# Case Study: A Minibinder on a Bacterial Thioesterase Superfamily Protein

Target, a thioesterase superfamily protein from Bacteria: MTLPVAADFPVLWPIATRWADNDHYGHVNNVVYYSFFDTAVNAWLIQATGVDIRSLSAIGVVAETSCTYHAELSFPEQIQVGIACERLGSRSITYRLAIFRNSRDGLTAAATGRFVHVYVDGSTRKPVAVPEPIRRAVAENLD

Starting sequence, a 65-residue minibinder: GILPPLTVIIRAKGFDPDDEDDDDAPVIDFPEVLKVADKVNKEAKKNGLDNKTIVVEVDSDDDDQ

A model of the two together, with the target as the first chain:
Amino acid sequence: MTLPVAADFPVLWPIATRWADNDHYGHVNNVVYYSFFDTAVNAWLIQATGVDIRSLSAIGVVAETSCTYHAELSFPEQIQVGIACERLGSRSITYRLAIFRNSRDGLTAAATGRFVHVYVDGSTRKPVAVPEPIRRAVAENLD
Amino acid sequence: GILPPLTVIIRAKGFDPDDEDDDDAPVIDFPEVLKVADKVNKEAKKNGLDNKTIVVEVDSDDDDQ
């Protein structure tokens, strides 16, 4: 078993850590790692589709997320979130994720994780198909 | 590599990725994900549970209405 490397991911999304993210002991709070995943996935979707995904009638909502913590992060580190598609289903997308930090020898994984979006109608909350622009962006760029 | 790390999994209660015919989609609002993650990670750190996999199932149906 080995940690992933940056080349395993079709997308690397840069995020700057923030002073407010640090806990009392000067490390990025573990909960913030989930925010890095959420930010990176949604930001990439907006860029890749070319649309404001918040304007779509169907919304992606979390059904499951996970984080495996391999190394602590500290402000002012700059990180990159690796994004790949693990599964593109009819109504859901599973993203495979990693957080890479800069080290002397290049990018090294500080965390790995998973993020499952289920698509629902924004008003009824009933399951719907992954919107066409999102399906296309994921299939063309992450598969 | 780094072994064995802490893994925290937060899952909507009843979620099954293989059941795409289900008329219900159990999901979790992301602010609630953060609240649960914070609580679980603090407990793991306090109790020395690094090196474990923790699964938390969240019942979001309670907030419907």
């Amino acid at each position: 078993m080995t940690l992933p490397v940056a080349a395993d991911f079709p997308v690397l999304w840069p995020i700057a850590t923030r002073w407010a993210d640090n806990d009392h002991y000067g490390h990025v709070n573990n909960v913030v790692y989930y925010s890095f995943f959420d930010t990176a996935v949604n930001a990439w979707l907006i860029q890749a589709t070319g649309v404001d995904i918040r304007s779509l009638s169907a919304i992606g909502v979390v059904a499951e997320t996970s984080c495996t913590y391999h190394a602590e992060l500290s402000f002012p580190e700059q990180i990159q979130v690796g994004i790949a598609c693990e599964r593109l289903g009819s109504r859901s997308i599973t993203y495979r994720l990693a957080i890479f930090r800069n080290s002397r020898d290049g990018l090294t994984a500080a965390a790995t994780g998973r993020f499952v979006h289920v698509y629902v109608d924004g008003s009824t909350r009933k399951p719907v198909a992954v919107p066409e622009p999102i399906r296309r962006a994921v299939a063309e760029n992450l598969d | 590599g780094i072994l064995p790390p802490l893994t925290v999994i937060i899952r909507a209660k009843g979620f099954d990725p293989d059941d795409e015919d289900d008329d219900d989609a159990p999901v979790i609002d992301f602010p609630e994900v953060l609240k649960v993650a914070d609580k679980v990670n603090k407990e793991a750190k306090k109790n020395g549970l690094d090196n474990k996999t923790i699964v938390v199932e969240v019942d979001s149906d309670d907030d419907d209405q």

All structures here are computed models, and every reported effect on binding rests on a computational interface score, not an experiment.

## The acidic loop and the helix

The first design carries D23P + N41M. In the starting sequence, loop residue D23 only grazes the target's P127, while N41, on the helix, hydrogen-bonds to N30 and rests against N30 and Y69. The double mutant outperforms the starting sequence in silico and becomes the parent sequence. M41 gives up the hydrogen bond but still lies against N30 and Y69, and P23 sits lightly near R91 and P127. Methionine's longer, apolar side chain probably suits the ring of Y69, though the two mutations are not separated.

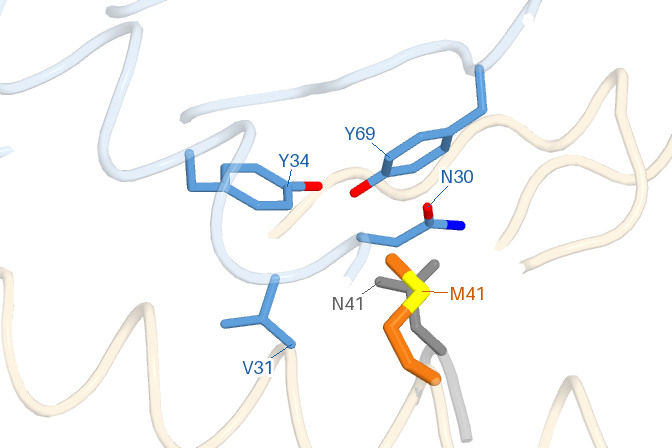
N41M, with the old side chain in gray, the new one in orange and the target's N30, V31, Y34 and Y69 in blue. These views use one predicted model apiece and draw its polar contacts as dashes; the discussion ignores those that don't recur across predictions.

The next design combines D29F + F30Y, where the loop meets the helix. D29 forms a salt bridge with the target's R125; F30 nestles among Y34, S35, D38 and F115. The pair is predicted to be severely damaging, so the parent sequence stands. F29 now leans on V61 and R125 without a salt bridge. Y30 hydrogen-bonds to S35 but keeps only D38 of its former packing partners. The added hydroxyl is probably a poor fit for a pocket that held a purely apolar ring.

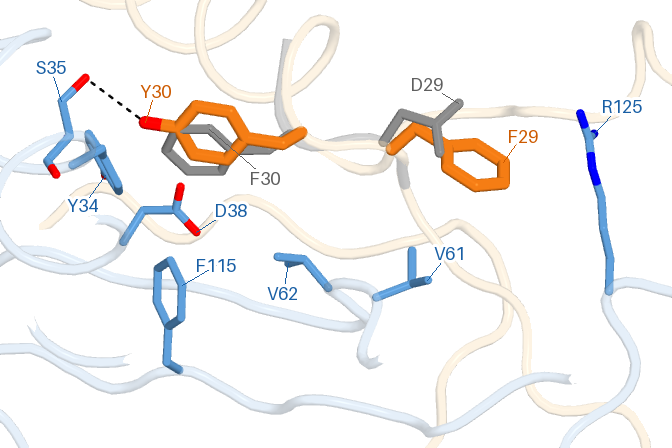
F30Y and D29F, with the target's Y34, S35, D38, V61, V62, F115 and R125.

## The strand and the helix

R11H + A37M tests one residue from each element. R11, on the strand, pairs its positive charge with the target's E64, and A37, on the helix, fits against V31 and Y34. This design is far inferior to the parent sequence by the score and is set aside. H11 still touches E64 but no longer forms a salt bridge. M37 reaches Y69 as well as V31 and Y34, while neighboring M41 loses its own contact with Y69. The weaker charge pairing at E64 may contribute, since histidine is often neutral.

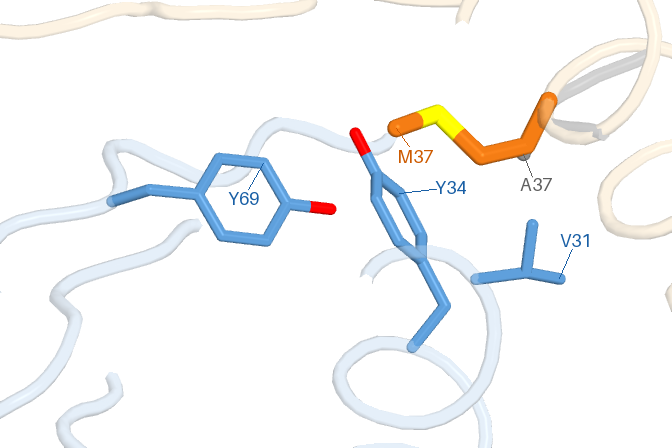
A37M, with the target's V31, Y34 and Y69.

In I9L + D38H, the strand's I9 covers the target's E64 and S66, and the binder's D38, on the helix, lies against V31. The score hardly moves: the pair is predicted to be tolerated, and the parent sequence is kept. L9 holds both of its neighbors, and H38 stays loosely near V31. Leucine and isoleucine are alike in size and greasiness, which likely explains the calm at position 9.

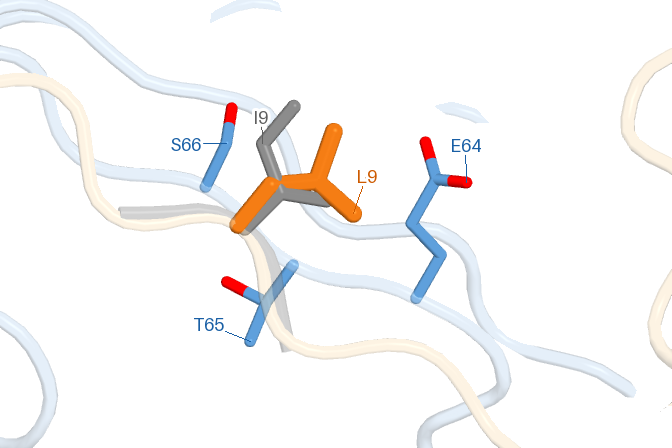
I9L, with the target's E64, T65 and S66.

## The ends of the interface and the central loop

G1A + D29L + L34Y spans three regions. G1's backbone hydrogen-bonds to the target's D23, D29 holds R125 by a salt bridge, and L34 sits on V31. The triple mutant is expected to be a weaker binder than the parent sequence, which remains in place. A1 has no lasting contact, L29 only skims V61 and R125, and Y34 of the binder still covers V31. Leucine has no charge to offer R125, a likely part of the cost, but the three mutations cannot be told apart.

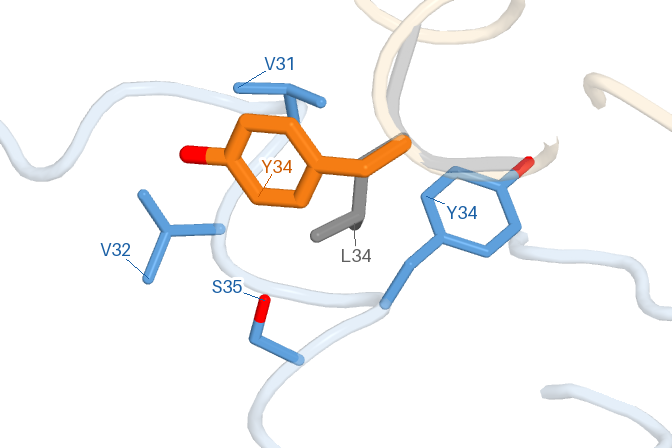
L34Y, with the target's V31, V32, Y34 and S35.

L6I + D21N + M41K follows. L6 pairs backbone to backbone with the target's Y69. D21, in the loop, forms a salt bridge with R87 and a network of hydrogen bonds with S90, R91 and S92. M41 covers N30 and Y69. The design underperforms the parent sequence in silico by a wide margin and is dropped. I6 keeps the backbone pairing, but N21 has no steady partner and K41 retains only N30. Asparagine is neutral and cannot form a salt bridge with R87, so the loss at position 21 is a plausible main cause, not a proven one.

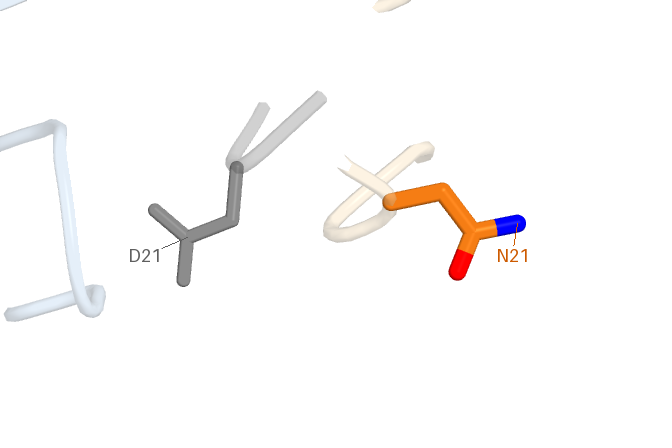
D21N, with the old binder laid onto the new pose; no target residue is close enough to be drawn.

In L6V + V27F + K45F, L6 again offers its backbone to Y69, V27 fills a greasy patch made by V61, V62 and V118, and K45 lightly meets the target's Y25. The combination is expected to reduce affinity, and the parent sequence carries on. V6 preserves the backbone pairing. F27 turns to V61, V120 and R125, leaving V62 and V118, and F45 finds no stable contact. Phenylalanine is probably too large for the place that valine fills.

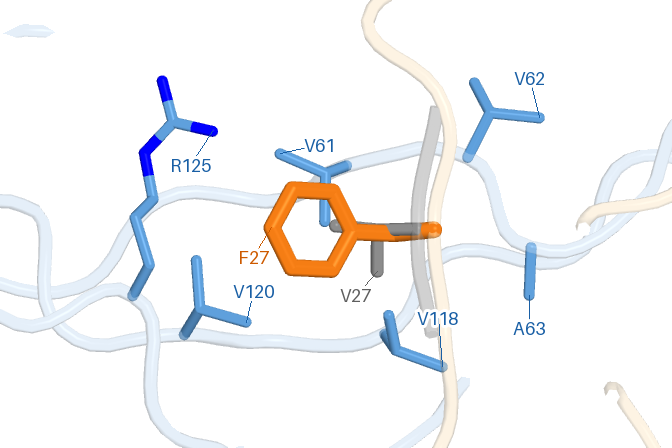
V27F, with the target's V61, V62, A63, V118, V120 and R125.

P4S + A12Y returns to the strand and the segment before it. P4 grazes Y69, while A12 pairs its backbone with the target's A63 and lies flat against it. The pair is predicted to be highly damaging, and the parent sequence is unchanged. S4 moves against H70. Y12 keeps the backbone hydrogen bond but not the packing on A63, and loop residues D21, A25 and V27 each lose a contact. A bulky ring in place of a methyl group likely disturbs this close approach.

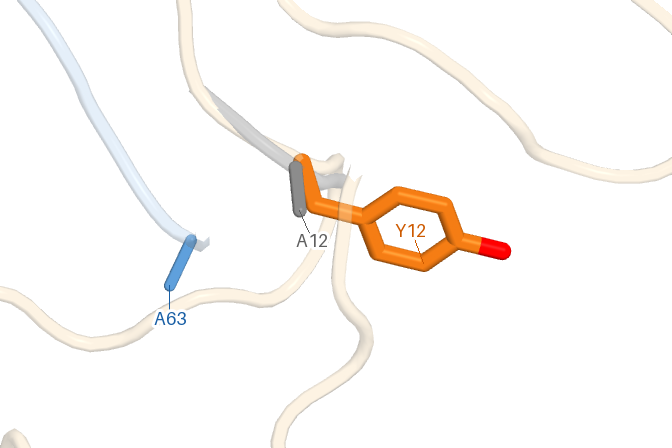
A12Y, with the target's A63.

D29N + V33Q alters the salt bridge to R125 and the contact between V33, on the helix, and the target's V62. By the score this design is far inferior to the parent sequence, which is retained. Neither N29 nor Q33 has a steady partner on the target. The likely reason is chemical mismatch: a neutral side chain facing R125 and a polar one facing V62.

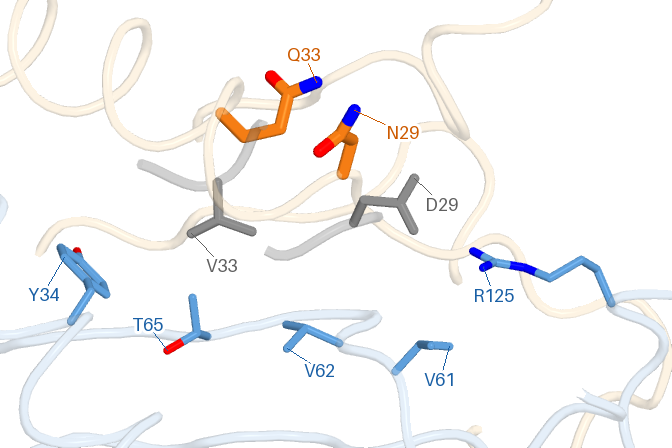
V33Q and D29N, with the target's Y34, V61, V62, T65 and R125.

## The start of the strand

P5G + D38R pairs the strand's first residue with the middle of the helix. P5 just touches Y69, and the binder's D38 lies on V31. The design is expected to be a stronger binder than the parent sequence and replaces it. G5 now forms a backbone-to-backbone hydrogen bond with Y69, and R38 still covers V31. Proline's ring restricts its backbone where glycine's is free, which may be what allows the new pairing.

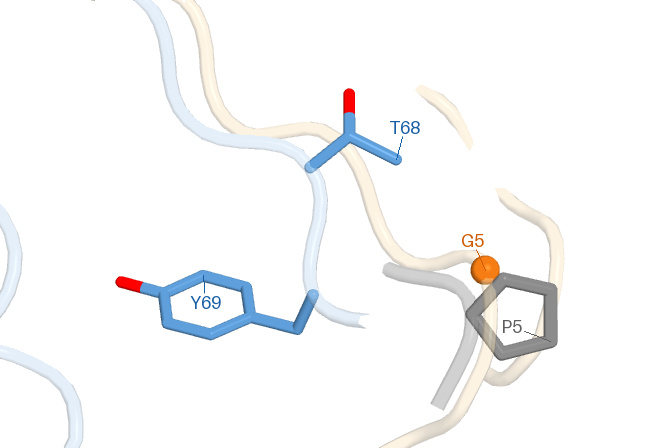
P5G, with the target's T68 and Y69.

I2F + D24H + R38L starts near the binder's first residues. I2 rests on H70, A71 and E72, and its backbone hydrogen-bonds to E72; D24 approaches P127; R38 covers V31. The score stays about level, so the changes are predicted to be tolerated and are not carried forward. F2 adds Y69 to its packing but loses the hydrogen bond to E72, H24 remains near P127, and L38 still sits on V31. The gain and loss at position 2 may roughly cancel.

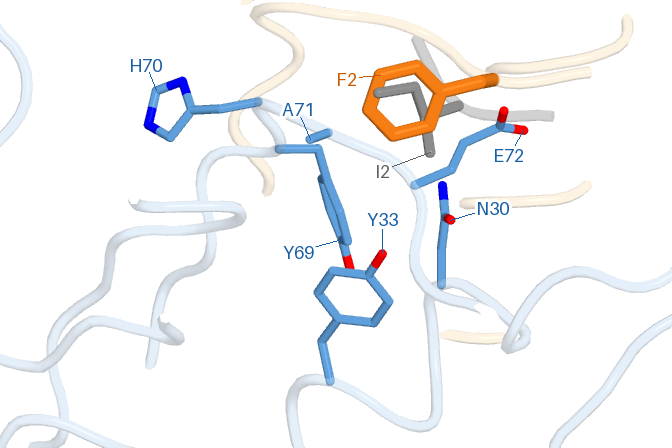
I2F, with the target's N30, Y33, Y69, H70, A71 and E72.

G5L + P23M + P26I puts larger side chains at three sites. G5 contributes its backbone pairing with Y69, P23 hovers near R91 and P127, and P26 near A63. The triple mutant is predicted to be severely damaging, and the parent sequence holds. L5 keeps the pairing and reaches the target's M1; M23 now covers V118; I26 has no stable contact. Meanwhile A25 and V27 lose V118, and V33 loses V62. M23 may be displacing its neighbors from V118, though no single mutation can be blamed.

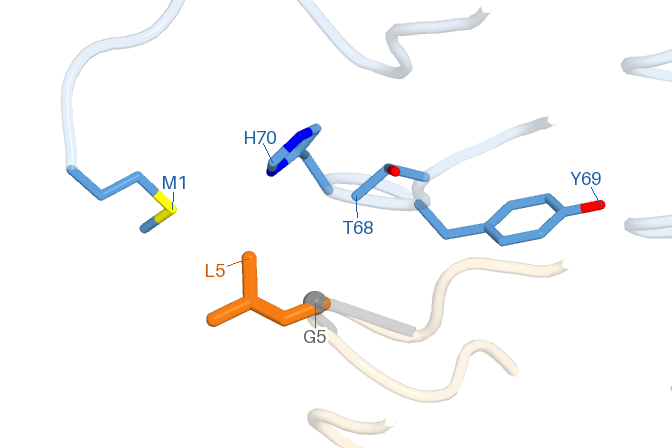
G5L, with the target's M1, T68, Y69 and H70.

In I9Y + F30S, I9 covers E64 and S66, and F30 occupies its pocket of Y34, S35, D38 and F115. The design falls far behind the parent sequence in silico and is rejected. Y9 keeps both contacts, whereas S30 only brushes the target's D38. Serine is too small and polar to replace the phenylalanine ring, probably the larger problem here.

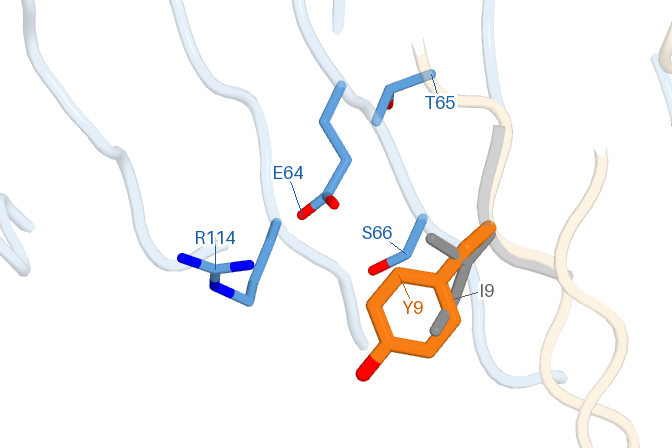
I9Y, with the target's E64, T65, S66 and R114.

## The loop beside R87 and R91

E20A + D22A + N47L removes two acids from the loop. E20 forms a salt bridge with R87, D22 passes near R91 and P127, and N47, on the helix, has no steady target contact. The design is superior to the parent sequence by the score and takes its place. A20 lies loosely near S92, V116 and V118, A22 stays where D22 was, and L47 still touches nothing on the target. The contacts do not explain the gain; less repulsion among crowded acids is one possibility.

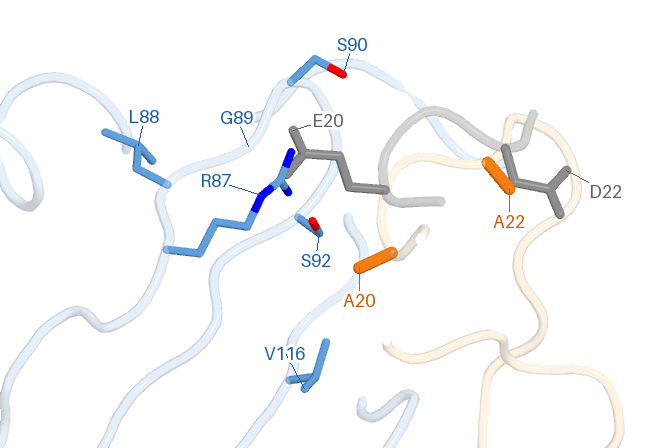
E20A and D22A, with the target's R87, L88, G89, S90, S92 and V116.

A25R + L34F changes a small loop residue that lies on V118 and a helix residue that covers V31. The pair is expected to reduce affinity sharply, and the parent sequence remains. R25 still reaches V118 and hydrogen-bonds to the backbone of R91 and Y119, but it brings its positive charge close to R91. F34 keeps V31, while F15 loses V116 and R38 loses V31. Repulsion between the like charges is a likely contributor.

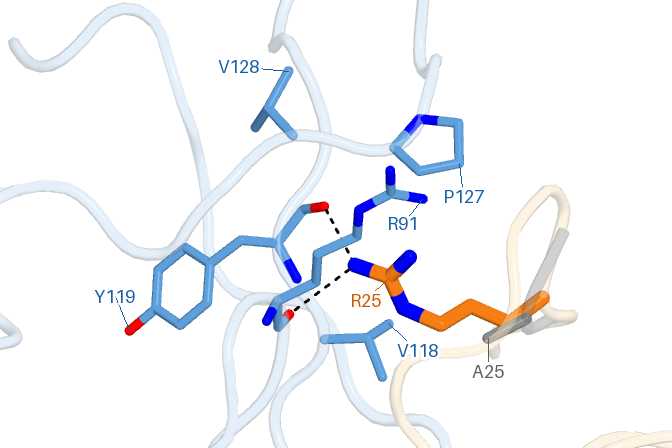
A25R, with the target's R91, V118, Y119, P127 and V128.

## Both ends of the strand

L6Y + F15L joins the strand's start to the loop after it. L6 pairs its backbone with Y69, and F15 covers A63, E64 and V116. The design underperforms the parent sequence in silico and is not adopted. Y6 maintains the pairing, but L15 keeps only A63, and I2 loses H70, A71 and its hydrogen bond to E72. Leucine's smaller surface probably covers less than phenylalanine's ring.

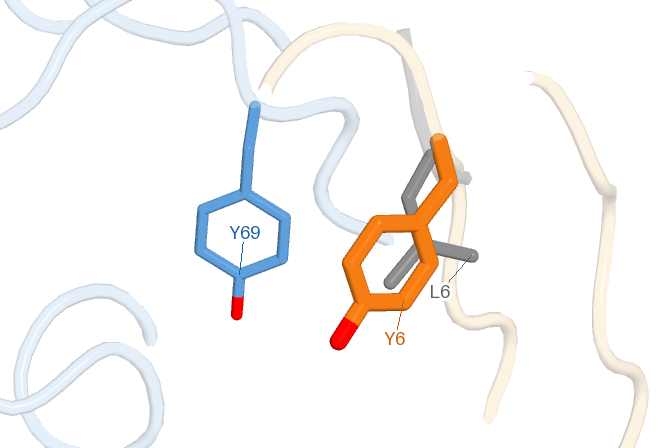
L6Y, with the target's Y69.

## The final complex

The best design overall carries P5G, E20A, D22A, D23P, D38R, N41M and N47L, and is expected to be a far stronger binder than the starting sequence.

Final sequence: GILPGLTVIIRAKGFDPDDADAPDAPVIDFPEVLKVARKVMKEAKKLGLDNKTIVVEVDSDDDDQ

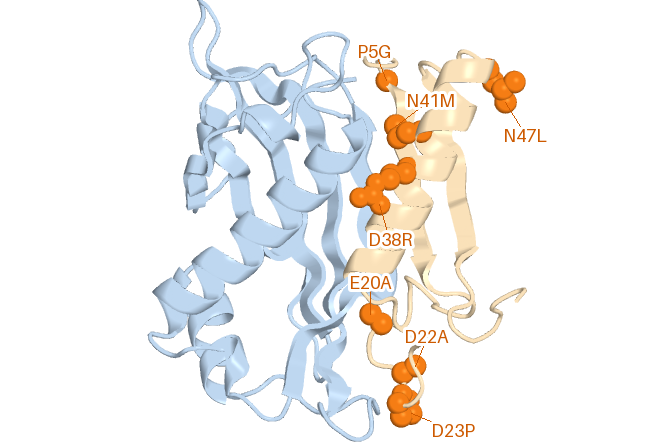
The whole final complex, target pale blue and binder pale orange, with the side chains that differ from the start as orange spheres.

## What this target wants from a binder

The predictions favor a strand that pairs its backbone with the target from A63 to Y69. Position 5 works well as glycine. Position 9 accepts leucine as readily as isoleucine, and A12 is best kept small. R11 should probably stay positive to face E64.

On the helix, they favor an intact phenylalanine at position 30, an apolar V33 against V62, and methionine at 41 beside N30 and Y69. Position 38 is forgiving: several quite different side chains all stay near V31.

In the loop, D21 and D29 appear to matter for their negative charges, which face R87 and R125. Other acids there seem dispensable. V27 and A25 call for modest, uncharged side chains, and F15 for a broad ring.

What to avoid is a polar group in the F30 pocket or against V62, added positive charge near R91, and bulk at A12 or V27. Most of these mutations were tested in combination, so each lesson is a well-supported suspicion rather than an isolated effect.